The target is glutaredoxin from Melvirus, with the sequence: MIIYTSITCKPCKELKEQLKGYDVQPEYVTLPNPEVDHAALGIRTVPTMIHGNYFRSGYDNIIGYIQENYEEV

The starting nanobody, numbered sequentially along its chain, is: QVQLVESGGGLVQTGDSLRLSCAASGRIDDDYVMGWFRQAPGKERELVAAIGLRDGSTYYADFAKGRFTISRDNAKNMLYLRMSSLKPEDTAVYYCAAGGENYVVDDEDGYDYWGQGTQVTVSS

The two are predicted to dock like this:
Amino acid sequence: MIIYTSITCKPCKELKEQLKGYDVQPEYVTLPNPEVDHAALGIRTVPTMIHGNYFRSGYDNIIGYIQENYEEV
Amino acid sequence: QVQLVESGGGLVQTGDSLRLSCAASGRIDDDYVMGWFRQAPGKERELVAAIGLRDGSTYYADFAKGRFTISRDNAKNMLYLRMSSLKPEDTAVYYCAAGGENYVVDDEDGYDYWGQGTQVTVSS
Repeated sequence: MIIYTSITCKPCKELKEQLKGYDVQPEYVTLPNPEVDHAALGIRTVPTMIHGNYFRSGYDNIIGYIQENYEEV
Repeated sequence: QVQLVESGGGLVQTGDSLRLSCAASGRIDDDYVMGWFRQAPGKERELVAAIGLRDGSTYYADFAKGRFTISRDNAKNMLYLRMSSLKPEDTAVYYCAAGGENYVVDDEDGYDYWGQGTQVTVSS
């Protein structure tokens, strides 16, 4: 699971804190990043989650996905 | 409704310092990002620096790191860009912008408000 963030994104920081309460270990990638063509990935907003074939954009959509697929710790 | 007005541009020499100012009219919420963009003749407009208004987080383009400093005075509703060690390649129109914190910081489409720009010319 990769979660794309931006350094000036408050919802991204809140999401990172919230996900500490779940049994998930996301890789966080800060944008812009010279190694990542975020436009080619279809990423327009942050936070955005990519997990296999699943694409979730926005805090609420990502939390909803996490709550359906992972346990609270 | 927010209006942004840049000032402080001008003609300077290589190695000089310059401070750009952006006055915002109207209220900008704390969940906004403010930034400076620049456009040199014949080039695409590019992000220089940005600051998140909620927590003061900053971003700098590689060419700006170590030479430029973005800052904000919340009480005066002002955004600043202090530029030092200026080079001829810094010659551009500099724009102040404000937009949502949920966009990638260098994505112009995420910025709702733009100033008219101020010219900076750095002679050799």

All structures and binding effects described here are computed, and none has been measured.

What does Ser57Arg do in the binder's CDR2?

It is predicted to weaken binding. Ser57 rests against the target's Ile7 and Thr8 and hydrogen-bonds to its Lys13. Arginine may be too long for this spot and would bring a positive charge near that lysine, though the candidate yields no reliable pose to check. The starting design remains the reference, the best design so far.

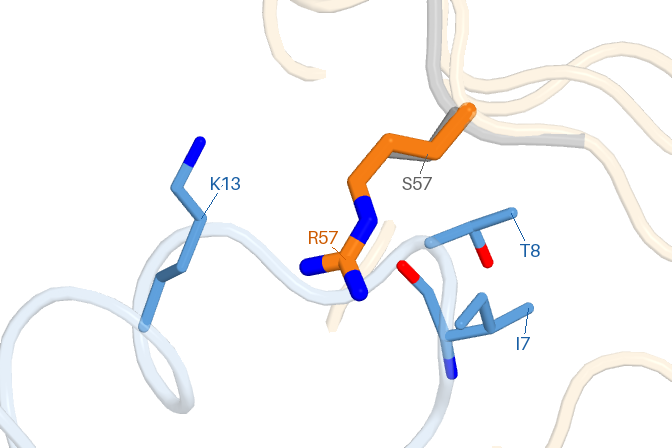
Ser57Arg beside target Ile7, Thr8 and Lys13, with the old side chain in gray, the new one in orange and target residues in blue. These views use one predicted model apiece and draw its polar contacts as dashes; the text counts only contacts that most of the models share.

How does Tyr59Leu, also in CDR2, fare?

Predicted binding weakens, and the replacement is dropped. The binder's tyrosine lies against the target's Ile7 and Pro32. Leucine's placement is uncertain, but it plausibly lacks the reach and flat face that let an aromatic ring cover this nonpolar patch.

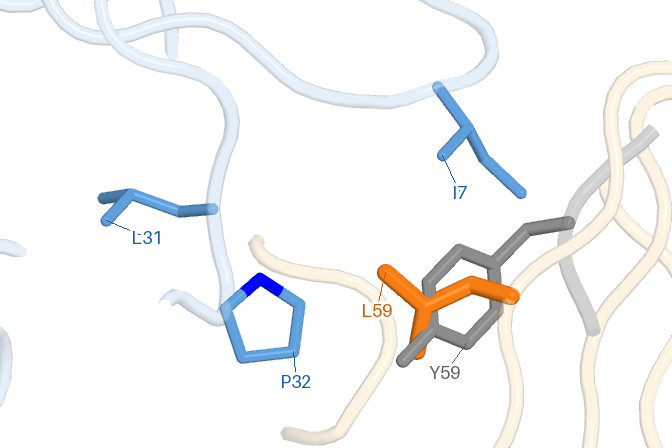
Tyr59Leu with target Ile7, Leu31 and Pro32.

What comes of Val33Ile + Asp106Phe?

The pair is predicted to weaken binding and is set aside. In the reference, Val33 in CDR1 touches the target's Thr8, and Asp106 in CDR3 touches its Pro32. Both replacements add bulk, so crowding is possible, but the modelled complex is unreliable and neither can be singled out.

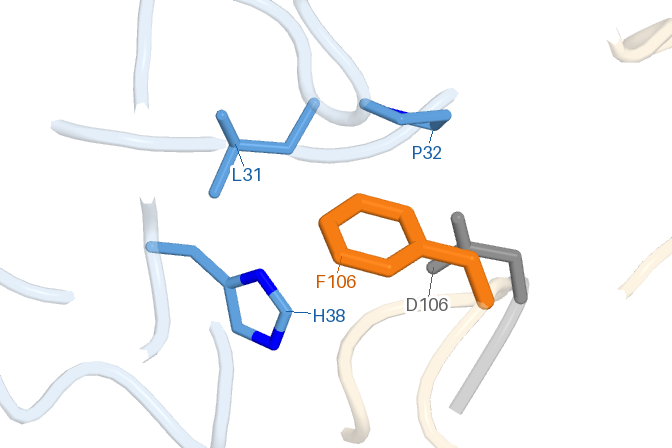
Asp106Phe near target Leu31, Pro32 and His38.

What happens with Val104Lys in CDR3?

This candidate is predicted to weaken binding greatly, so valine stays. Val104 nestles against the target's Leu31 and His38. No trustworthy pose emerges for lysine, but a long, charged side chain would probably be costly to bury where a compact hydrophobic one fits.

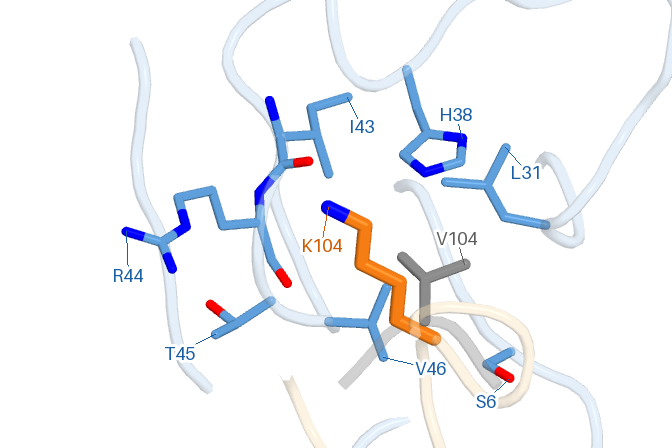
Val104Lys laid onto the earlier design's pose, among target residues including Leu31, His38, Ile43 and Arg44.

And Tyr103Glu, one position earlier?

Weaker binding is predicted, and the reference is unchanged. The binder's Tyr103 leans on the target's Thr45. Glutamate might seem to suit the neighboring Arg44, but it gives up the ring's broad surface. That loss is a possible cause, although the new contacts cannot be modelled with confidence.

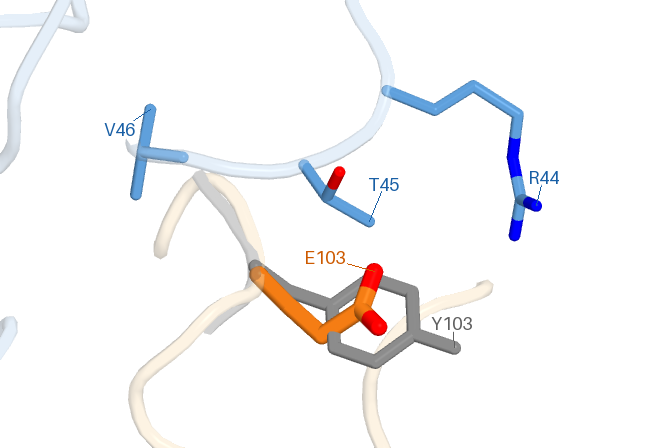
Tyr103Glu alongside target Arg44, Thr45 and Val46.

How does Tyr59Val compare with the reference?

It is predicted to weaken binding and is discarded. Valine is shorter even than leucine, and it too leaves the pose uncertain. Together the two results suggest that hydrophobicity alone cannot replace the ring's contact with the target's Ile7 and Pro32.

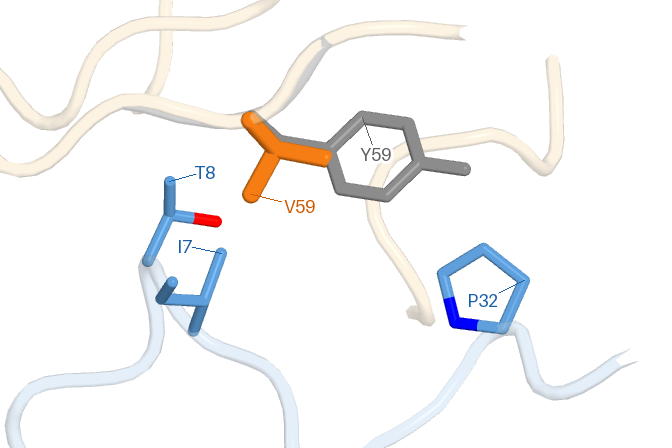
Tyr59Val laid onto the earlier design's pose, near target Ile7, Thr8 and Pro32.

What is the effect of Arg54Leu + Asp106Leu?

Binding is expected to weaken, so neither is kept. Arg54 in CDR2 lies against the target's Lys10, and Asp106 against its Pro32, while the leucines cannot be placed reliably. Both candidates that make position 106 hydrophobic lose ground, but each has another replacement that could be responsible.

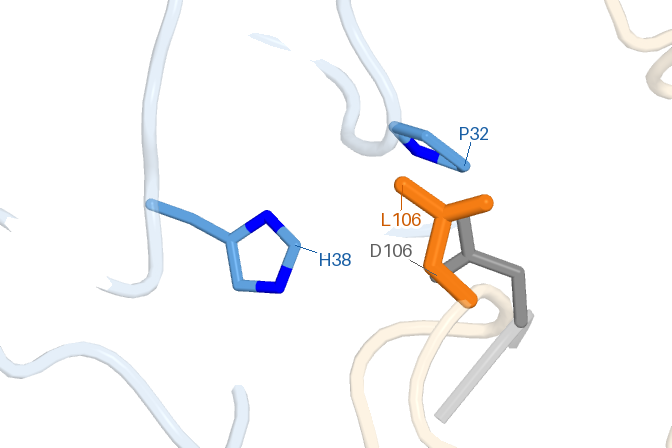
Asp106Leu next to target Pro32 and His38.

What does Val105Leu change in CDR3?

It is predicted to strengthen binding, and this candidate becomes the reference. Leucine touches the target's Pro32 just as valine does, and the differences appear elsewhere. The binder's Val104 gains contact with the target's Ile43 and Arg44, including a backbone-to-backbone hydrogen bond with Arg44, while Val33 loses its contact with Thr8. The longer side chain may seat the loop more closely against the target.

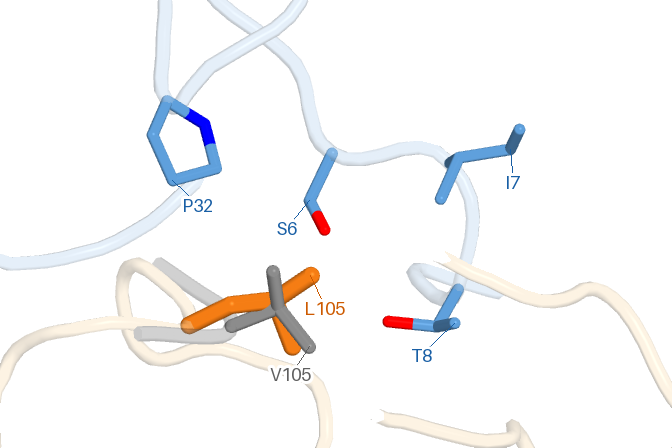
Val105Leu with target Ser6, Ile7, Thr8 and Pro32.

Does Glu101Asp in CDR3 make a difference?

Predicted binding is about the same, so the reference keeps glutamate. Glu101 lies against the target's Lys10 and Pro11, whereas the shorter aspartate touches Cys9 and hydrogen-bonds to the backbone of Lys10. The binder's Asp31 also gains a salt bridge with Lys10, and its Asp109 gains packing against Arg44. These exchanges appear to balance out.

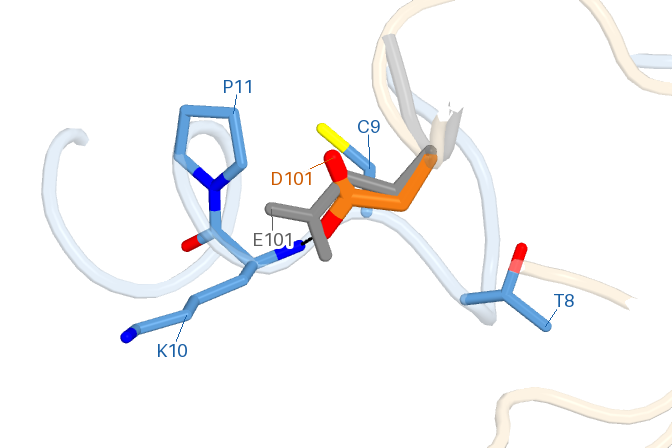
Glu101Asp by target Thr8, Cys9, Lys10 and Pro11.

What about Asp107Gln, further along the same loop?

It leaves predicted binding essentially unchanged and is not adopted. In the reference, Asp107 forms a salt bridge with the target's Arg44. Neutral glutamine gives that up but rests against His38 and Arg44, so added surface contact may compensate for the lost charge pairing.

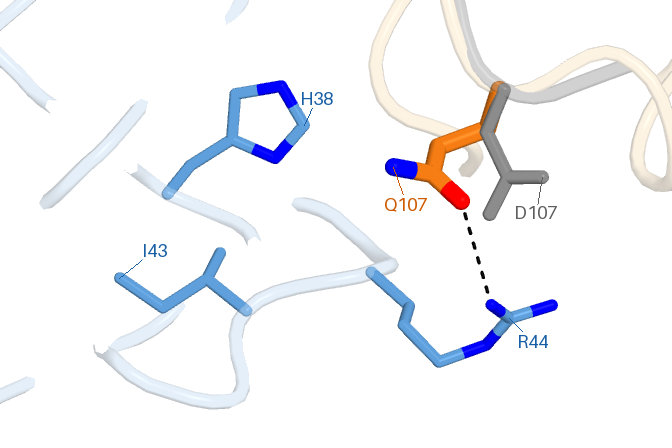
Asp107Gln near target His38, Ile43 and Arg44.

Where does Arg54Ser lead?

Stronger binding is predicted, and serine joins Leu105 in the new reference. The binder's arginine presses against the target's Lys10, putting like charges close together. Serine hardly reaches the lysine, so relief of repulsion is the likely benefit. Leucine also removes this charge, but its earlier candidate includes Asp106Leu, so that loss could reflect either the partner replacement or leucine's nonpolar bulk.

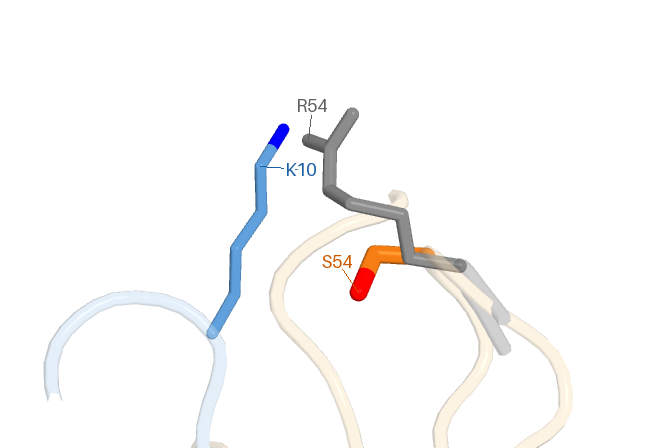
Arg54Ser opposite target Lys10.

What follows from Gly52Ala in CDR2?

There is no appreciable change in predicted binding, and glycine stays. Alanine's methyl group settles against the target's Thr8, which glycine only grazes. Meanwhile the binder's Ser57 loses contact with Thr8, and its Glu101 loses the hydrogen bond to the Lys10 backbone, perhaps cancelling the gain.

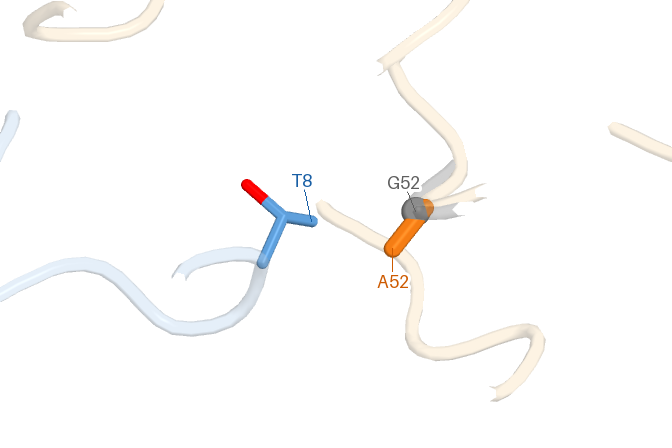
Gly52Ala beside target Thr8.

How does the binder respond to Asp55Trp + Asp107Tyr?

The pair is predicted to weaken binding sharply and is rejected. Asp55 in CDR2 forms a salt bridge with the target's Lys13, and Asp107 forms one with its Arg44. Tryptophan instead lies across Thr8, Lys10 and Lys13, while tyrosine meets His38 and Arg44 and hydrogen-bonds to the Ile43 backbone. The binder's Val33 regains Thr8, and Ser57 shifts its packing from Thr8 to Ile7.

The added contact apparently cannot make up for the lost charge pairing. Since glutamine is tolerated at 107, suspicion leans toward position 55, but tyrosine's bulk could also contribute.

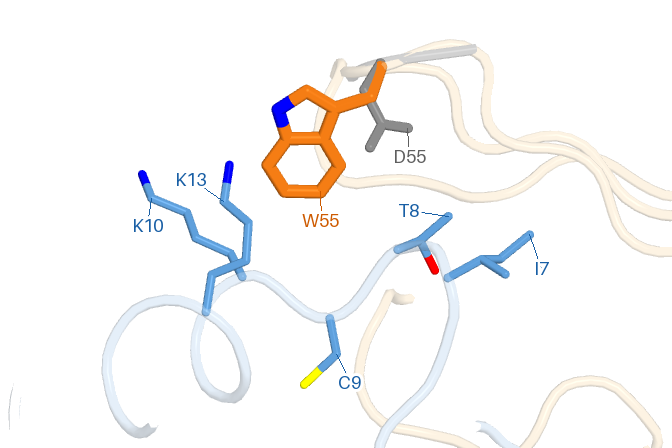
Asp55Trp, with the old binder laid onto the new pose, near target Thr8, Lys10 and Lys13.

Does Thr58Val in CDR2 matter?

Predicted binding holds about level, and the reference stands. Both side chains merely brush the target's Ile7, so swapping a hydroxyl for a methyl probably has little to act on. The binder's Glu101 loses its packing against the target's Lys10 without evident cost.

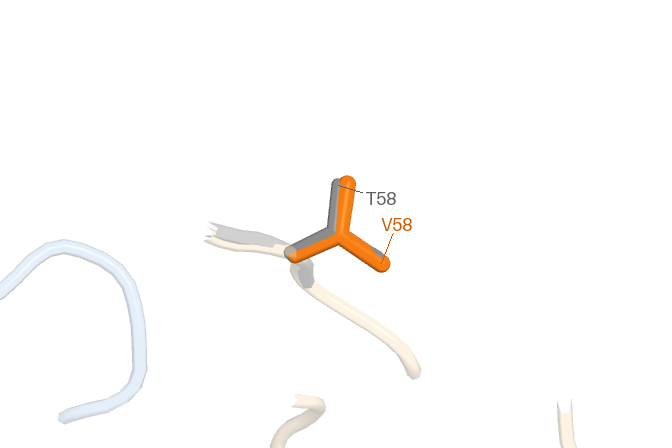
Thr58Val, with no target residue close enough to be drawn.

What results from Asp55Glu + Tyr59Trp?

The prediction is for much the same binding, and neither is carried forward. Glutamate preserves the salt bridge with the target's Lys13. Tryptophan covers Ile7 and Pro32, where tyrosine in the current reference covers only Pro32, but the binder's Ser57 loses a hydrogen bond to the Ile7 backbone. The result fits a preference for an acid at 55 and a ring at 59, though opposing effects could be hidden within the pair.

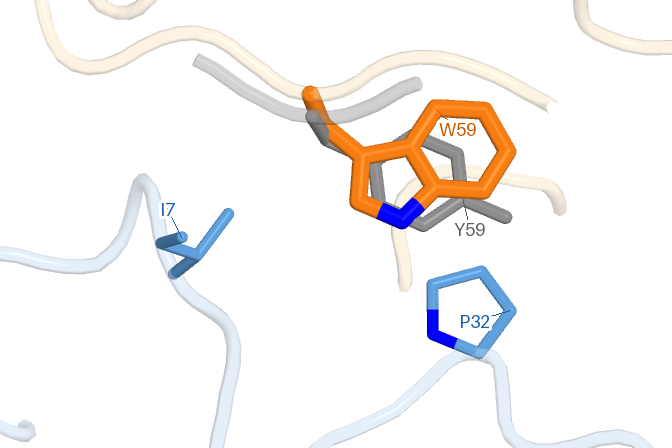
Tyr59Trp with target Ile7 and Pro32.

What does Glu101Asp + Asp107Glu do?

Together they are predicted to strengthen binding, and both enter the reference. Asp101 keeps the hydrogen bond to the target's Lys10 backbone and trades packing on Lys10 and Pro11 for contact with Cys9. Glu107 keeps the salt bridge with Arg44 and also lies against that residue. Elsewhere, the binder's Val104 gains contact with Pro32, and Ser57 moves its packing from Thr8 to Ile7.

Having both charge pairing and packing at 107 may help. However, Asp107Glu is never tried alone, and the neutral result for Glu101Asp predates Arg54Ser, so the credit stays with the pair.

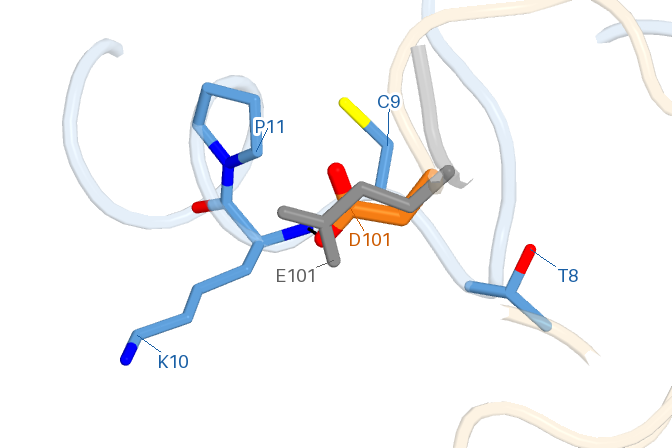
Glu101Asp among target Thr8, Cys9, Lys10 and Pro11.

Which design is best overall?

It is the one carrying Arg54Ser + Glu101Asp + Val105Leu + Asp107Glu, which has a confidently modelled interface and is predicted to bind far more strongly than the start.

Its sequence is: QVQLVESGGGLVQTGDSLRLSCAASGRIDDDYVMGWFRQAPGKERELVAAIGLSDGSTYYADFAKGRFTISRDNAKNMLYLRMSSLKPEDTAVYYCAAGGDNYVLDEEDGYDYWGQGTQVTVSS

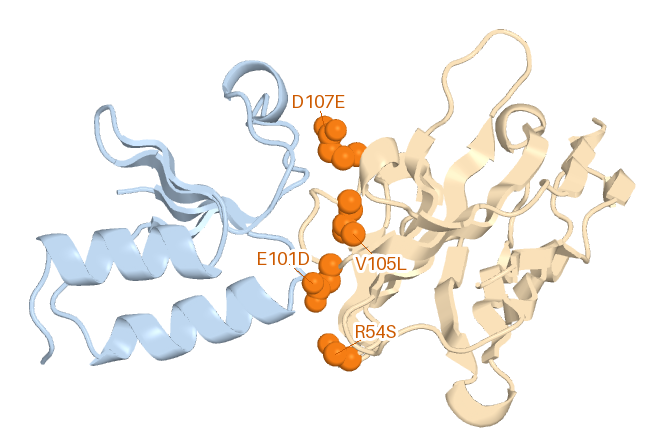
The whole final complex, with the target in pale blue, the binder in pale orange and the side chains that differ from the start as orange spheres.

What does this target want from a binder?

The predictions favor a CDR3 that fits closely along the target's loops. That means a compact hydrophobic residue at binder position 104, against the target's Leu31, Pro32, His38 and Arg44, with leucine at 105 on Pro32 and tyrosine at 103 on Thr45. Backbone hydrogen bonds from the binder's Asn102 to Val46 and from its Val104 to Arg44 complete the fit. In CDR2, they favor an aromatic ring at 59 over Pro32 and a small polar residue at 57 beside Ile7.

Around this core, the models favor acids facing the target's basic residues: Asp55 at Lys13, Asp101 at the Lys10 backbone, and Glu107 and Asp109 at Arg44. Serine suits position 54, opposite Lys10. Asp106, which touches Pro32 and hydrogen-bonds to His38 in the final model, seems worth retaining.

The predictions argue against positive charge at binder positions 54, 57 and 104, against giving up the rings at 59 and 103, and against exchanging the acids at 55 and 107 together for bulky aromatics, even when that adds contact.